Interviewer: What is the target?

Designer: An aminotransferase from Roseateles. The site consists of helices and neighbouring loops, and the binder is a nanobody.

Interviewer: The target sequence is: MNSVSTPTAAAAIIDVRQIPPSQRHGLIFQHFESLPIGAWFDLHSDHEPLPLKQQFQALWPGQFDWEVLEGGPQQWRLRIGRRPAGKSCCGCCGGAAN

The starting nanobody is: EVQLLESGGGEVQPGGSLRLSCAASGFSVSNAIMSWYRQAPGKQREWVSTIFTDTNIRYAESVKGRFTISRDNAKNTLYLQMSSLRAEDTAVYYCAAKPFSWDEWLEYPEDDMDYWGQGTLVTVKP

Predicted structure:
Amino acid sequence: MNSVSTPTAAAAIIDVRQIPPSQRHGLIFQHFESLPIGAWFDLHSDHEPLPLKQQFQALWPGQFDWEVLEGGPQQWRLRIGRRPAGKSCCGCCGGAAN
Amino acid sequence: EVQLLESGGGEVQPGGSLRLSCAASGFSVSNAIMSWYRQAPGKQREWVSTIFTDTNIRYAESVKGRFTISRDNAKNTLYLQMSSLRAEDTAVYYCAAKPFSWDEWLEYPEDDMDYWGQGTLVTVKP
């Protein structure tokens, strides 16, 4: 057994192209808050949603991962993961990794 | 059309409890920054509490430990559970909302609120 577990189905794929803008944040934020630590979901979009990324940074600083799996031009796929509230979020602990 | 309708105000004795409700229409409370403000007679309106998400909640220092903000997404309603009420809590309480925008940055801690209710009066008797 290698060190990597590969889930056969992601917990959710949220395709914002299919969701009216007035409902996107509610679905995205509720799903993120329901994730176990270390879990993730994928978000499909027609662009990289930089305002959403800033909103995650403001609401959950150091508590999320943001990975671009596919970067346009017609389809963007993002992976948003949940991290614990960590003590190394700003490097104040002398550069300890974690 | 966006509307916010507060209810649940009234008279209560010191140490008592009240639950305020704010029924929203025209947007989903789960897709908005939702806040309570209050204005006592002769004073400026002051911030009481904000819910950004179910785990991202802020309170004014004067109400921490006594007030609880929450929402029911199925009823599209914001709540303020007030307990251990004091005379200084007497005020008109306002519900306010700023829907999240796909194209706007979040500016914390004070966002300009887009929508305001008419208010509900809470009186804590001496």

How are mutants compared?

Designer: Each is set against the template, the best design so far. All structures and binding outcomes here are computed, not measured. Numbering runs sequentially along each chain, without an antibody scheme.

Interviewer: What do binder mutations D54R and W105P do? D54 in CDR2 lies near target E33, and W105 in CDR3 touches target Q54.

Designer: Predicted binding is greatly improved, making this the template. R54 keeps its backbone hydrogen bond to E33, rests against it and also bonds to its backbone, though binder T53 stops packing there. P105 still touches Q54. Removing repulsion between two negative charges probably helps, but proline may contribute too.

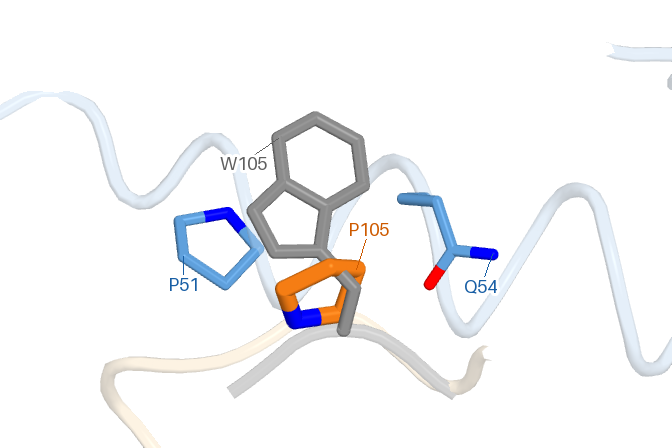
W105P near target P51 and Q54, with the old side chain gray, the new orange and target residues blue. In every panel, a dashed line is a polar contact in that particular model; the text follows the consensus of the predictions, so the two can differ.

Interviewer: And N31Q with R54H? R54 holds target E33, while N31 bonds to the backbones of target S22, H25 and G26.

Designer: This mutant is predicted to bind far worse. Of those three bonds, Q31 keeps only the one to G26, and H54 hardly reaches E33. Glutamine may be too long here, though either loss could matter.

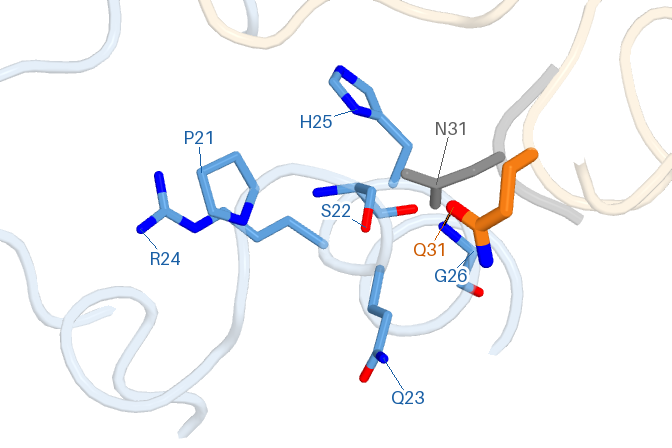
N31Q beside target residues P21 through G26.

Interviewer: What about S28Y and E104R? S28 has no stable contact, and E104 bonds through its backbone to target Q55.

Designer: Predicted binding is improved, and both are kept. Y28 meets target Q23, R104 retains the bond, and binder S101 gains a backbone bond to target H25. The added contacts may explain it, but neither mutation is isolated.

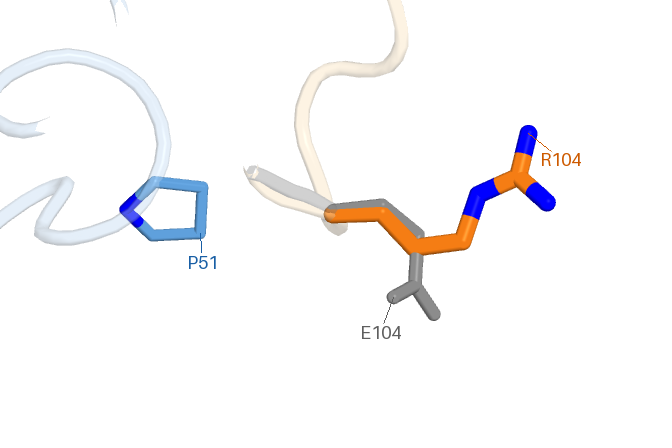
E104R near target P51.

Interviewer: S30 only grazes target G26 and Q30. What does S30I do?

Designer: It is predicted to bind better and joins the template. I30 settles against both residues. Its larger nonpolar surface apparently outweighs the loss of hydrogen bonds from binder N31 and S101 to target H25.

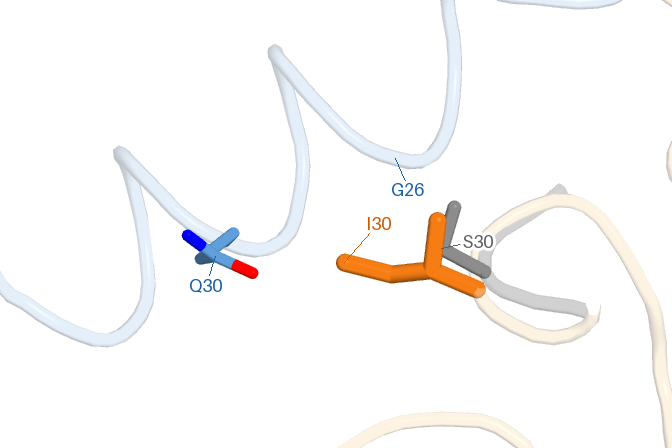
S30I with target G26 and Q30.

Interviewer: And R104Y, where arginine's backbone bonds to target Q55?

Designer: Predicted binding is essentially unchanged, so R104 stays. Tyrosine makes the same backbone bond, suggesting that positive charge is unnecessary here.

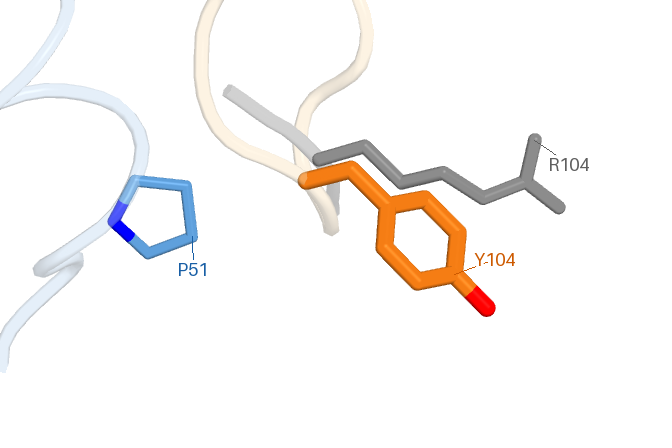
R104Y near target P51.

Interviewer: W102 nestles among target V16, R24, H25, I28, P49 and L52. What happens with W102I?

Designer: Predicted binding is sharply reduced, and the binder cannot be placed reliably. Isoleucine is probably too small to replace the broad ring in this largely nonpolar pocket.

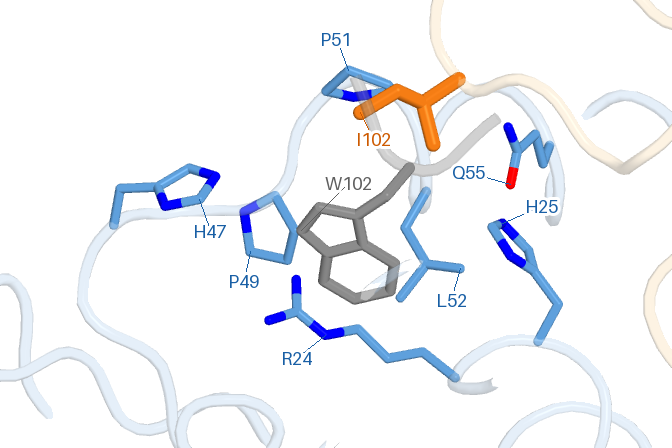
W102I laid onto the template's pose, with target residues including R24, H25, P49 and L52.

Interviewer: How about F52I with E107G? F52 touches target L59, while E107 has no consistent partner.

Designer: The pair is predicted to bind much worse. With no trustworthy pose, contacts cannot explain why. Losing the ring or loosening CDR3 with glycine could each be responsible.

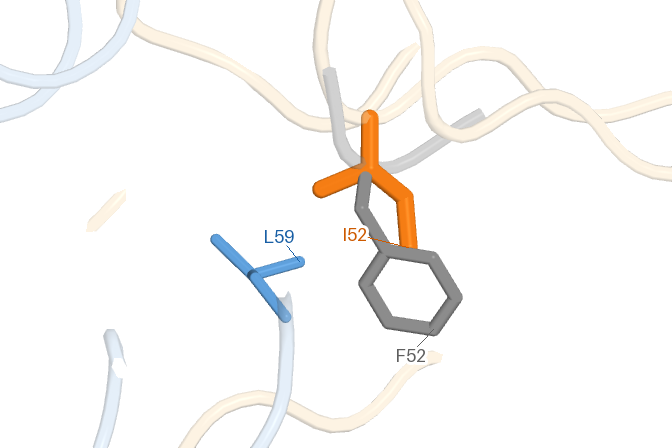
F52I beside target L59.

Interviewer: And T53I with R54Y? Both original residues bond to target E33, and T53 also touches target F29 and W60.

Designer: Predicted binding drops steeply, leaving the arrangement uncertain. Isoleucine lacks threonine's hydroxyl and tyrosine lacks arginine's charge, so the pair plausibly suits acidic E33 poorly.

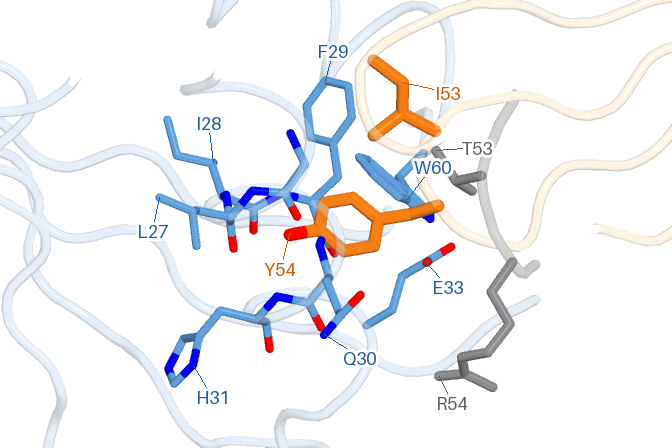
T53I and R54Y laid onto the template's pose, with target residues including F29, E33 and W60.

Interviewer: What of N56M and F100N? N56 bonds to the backbone of target L59, and F100 lies against target H25 and F29.

Designer: This mutant is predicted to bind far worse, with no dependable placement. Methionine's side chain cannot donate a hydrogen bond and asparagine offers no aromatic surface, so either may be costly.

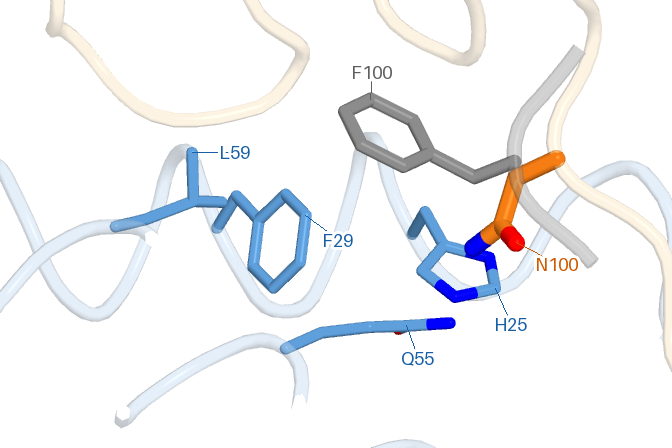
F100N laid onto the template's pose, with target H25, F29, Q55 and L59.

Interviewer: F52 and N56 both contact target L59. What if they change together, as F52L and N56S?

Designer: Predicted binding is greatly reduced, and the pose is unresolved. The smaller side chains may fail to cover L59 and reach its backbone.

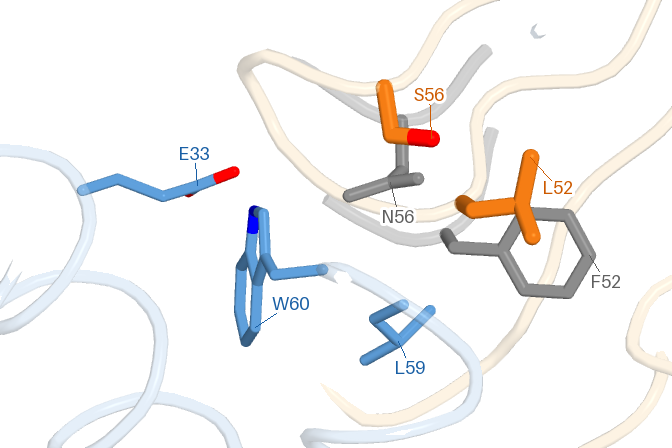
F52L and N56S with target E33, L59 and W60.

Interviewer: And N56H with R104E, at positions bonding to target L59 and Q55 respectively?

Designer: Together they are predicted to bind much worse. Yet both bonds survive, H56 adds contact with target W60, and binder L106 adds contact with Q55. The contacts don't explain the drop.

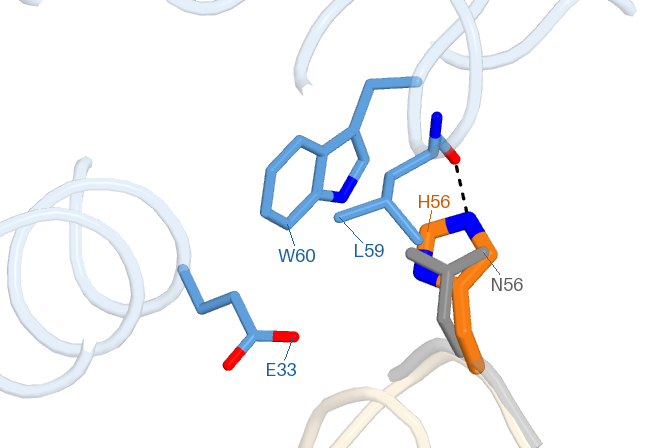
N56H with target E33, L59 and W60.

Interviewer: What about T53H and R54K, replacing two residues that bond to target E33?

Designer: Predicted binding falls a long way, and no convincing pose emerges. Histidine may be too bulky beside target F29 and W60, although lysine's share is not separated.

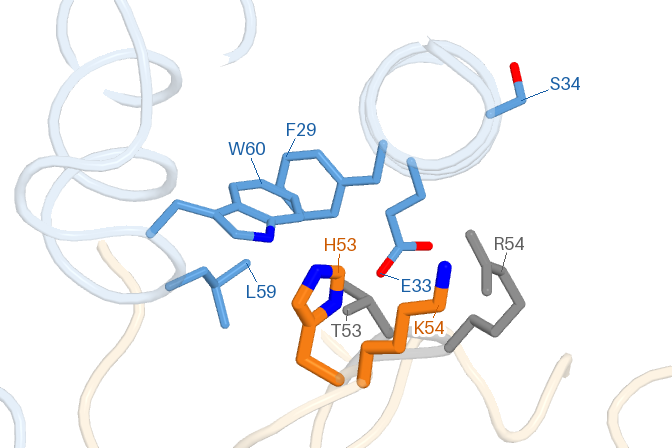
T53H and R54K with target F29, E33, S34, L59 and W60.

Interviewer: I30 touches target G26 and Q30, and R104 bonds to target Q55. How do I30F and R104N fare?

Designer: The mutant is predicted to bind worse. F30 contacts target Q23, G26 and L27 but leaves Q30, while N104 only brushes Q55. Either loss might outweigh the bond binder N31 regains to target H25.

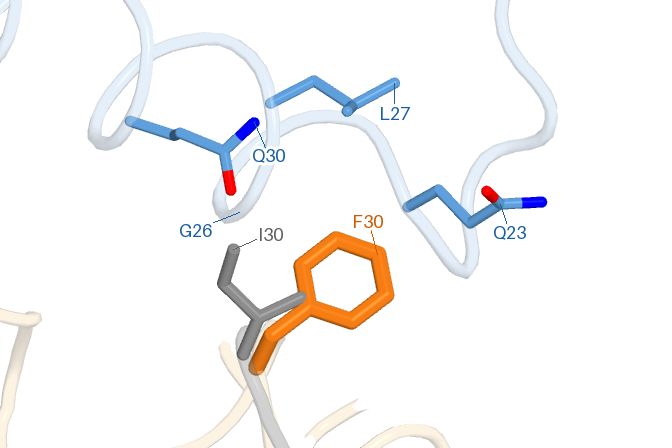
I30F with target Q23, G26, L27 and Q30.

Interviewer: And R54K with T55H? Both original residues bond to target E33, and T55 also to target W60.

Designer: Predicted binding is about the same, so the template stands. Both new residues keep their backbone bonds to E33, and H55 still leans on it. The lost side-chain bonds appear dispensable in this combination, perhaps because lysine preserves the charge.

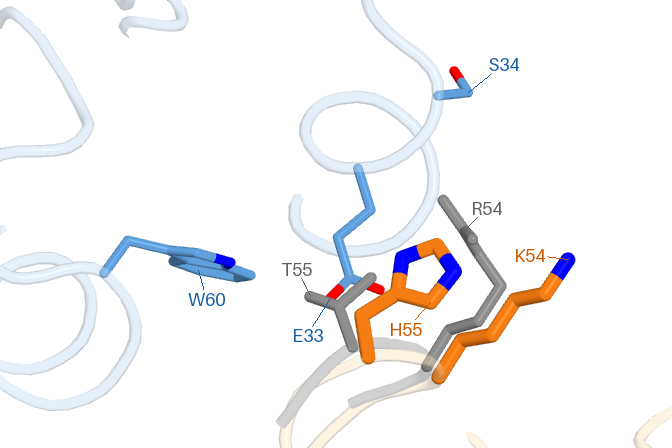
R54K and T55H with target E33, S34 and W60.

Interviewer: What do S101T and P105L do? The backbone of S101 bonds to target Q55, and P105 touches target Q54.

Designer: They greatly reduce predicted binding, leaving no reliable pose. Adding a branch at 101 or removing proline's constraint could disturb the shape of CDR3.

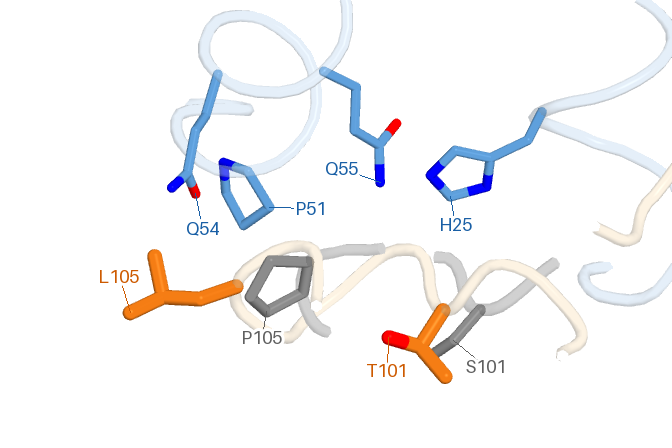
S101T and P105L with target H25, P51, Q54 and Q55.

Interviewer: How about R54K with L106S? R54 holds target E33, while L106 touches target L59 and bonds through its backbone to target Q54.

Designer: This mutant is predicted to bind far worse. K54 scarcely meets E33, S106 has no lasting contact, and binder S101, R104 and P105 lose contacts with target Q55 and Q54. Since R54K is tolerated alongside T55H, losing leucine's nonpolar support is the likelier cause.

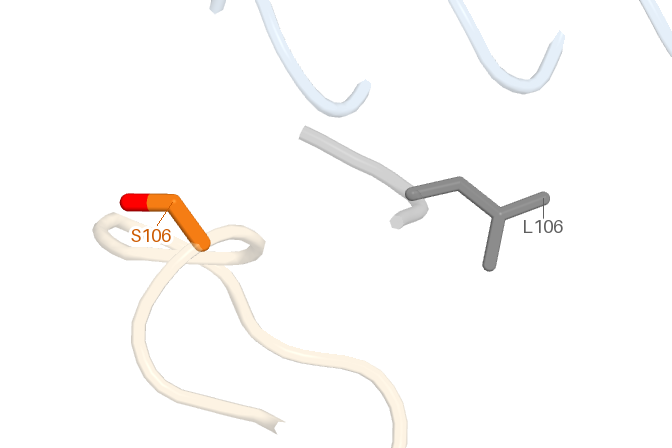
L106S, with the old binder laid onto the new pose.

Interviewer: And N31P with F100L? N31 bonds to target S22 and G26, and F100 rests on target H25 and F29.

Designer: Predicted binding is much reduced, and the placement is uncertain. Proline cannot reproduce asparagine's hydrogen bonds, and leucine may fit those target rings less well.

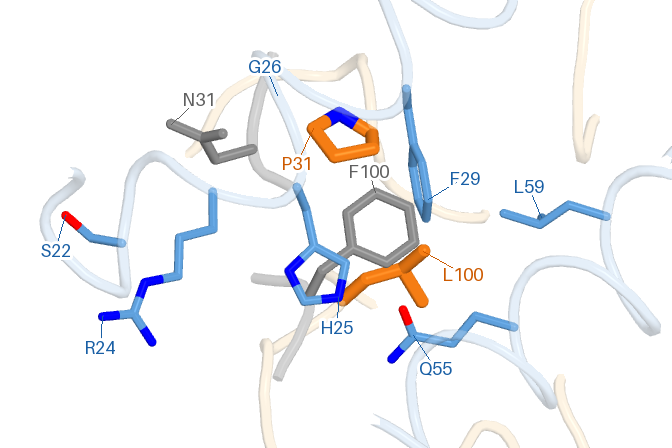
N31P and F100L with target residues including S22, H25, G26 and F29.

Interviewer: What about R104V and P105L, where the template contacts target Q55 and Q54 respectively?

Designer: The pair is predicted to bind far worse. V104 only skims Q55 and L105 has no stable partner, despite a few contacts gained elsewhere. Both mutants containing P105L fare badly, consistent with proline shaping the loop, though neither isolates it.

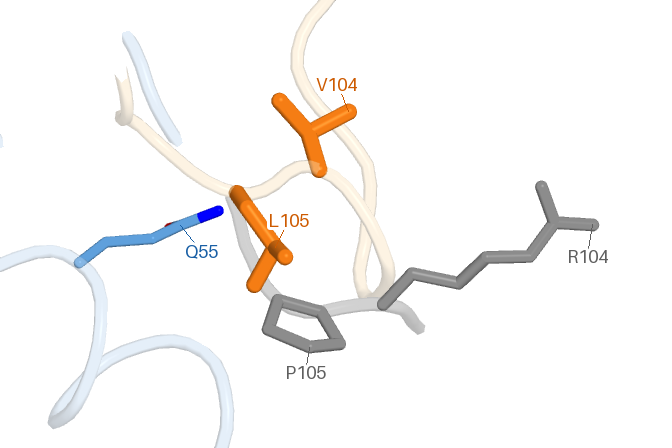
R104V and P105L near target Q55, with the old binder laid onto the new pose.

Interviewer: Which design comes out best?

Designer: The template carrying S28Y, S30I, D54R, E104R and W105P. It is predicted to bind far better than the start, with a confidently modelled interface.

Its sequence is: EVQLLESGGGEVQPGGSLRLSCAASGFYVINAIMSWYRQAPGKQREWVSTIFTRTNIRYAESVKGRFTISRDNAKNTLYLQMSSLRAEDTAVYYCAAKPFSWDRPLEYPEDDMDYWGQGTLVTVKP

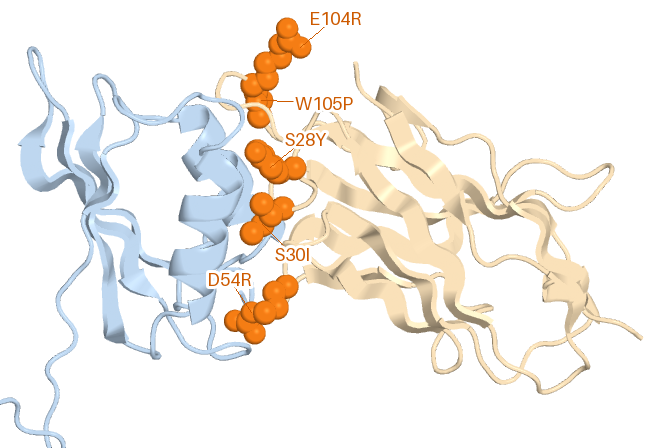
The final complex, with the target pale blue, the binder pale orange and side chains differing from the start as orange spheres.

Interviewer: So what does this target want from a binder?

Designer: The predictions most clearly favor tryptophan at binder position 102, filling the pocket around target I28 and L52, and isoleucine at 30, against target G26 and Q30. Single mutations support both.

Paired mutations give less certain guidance. They favor asparagines at 31 and 56 for bonding to the target backbone, aromatic rings at 52 and 100, and threonine at 53 with a positive residue at 54 facing target E33. In CDR3 they favor serine at 101, proline at 105 and leucine at 106, along target Q54, Q55 and L59. Binder position 104 accepts arginine or tyrosine, and 55 tolerates histidine alongside K54. Binder Y28 is retained but is not a steady contact in the final interface.

The predictions argue against a negative charge beside target E33, extra bulk at binder position 53, and shrinking the binder's nonpolar anchors.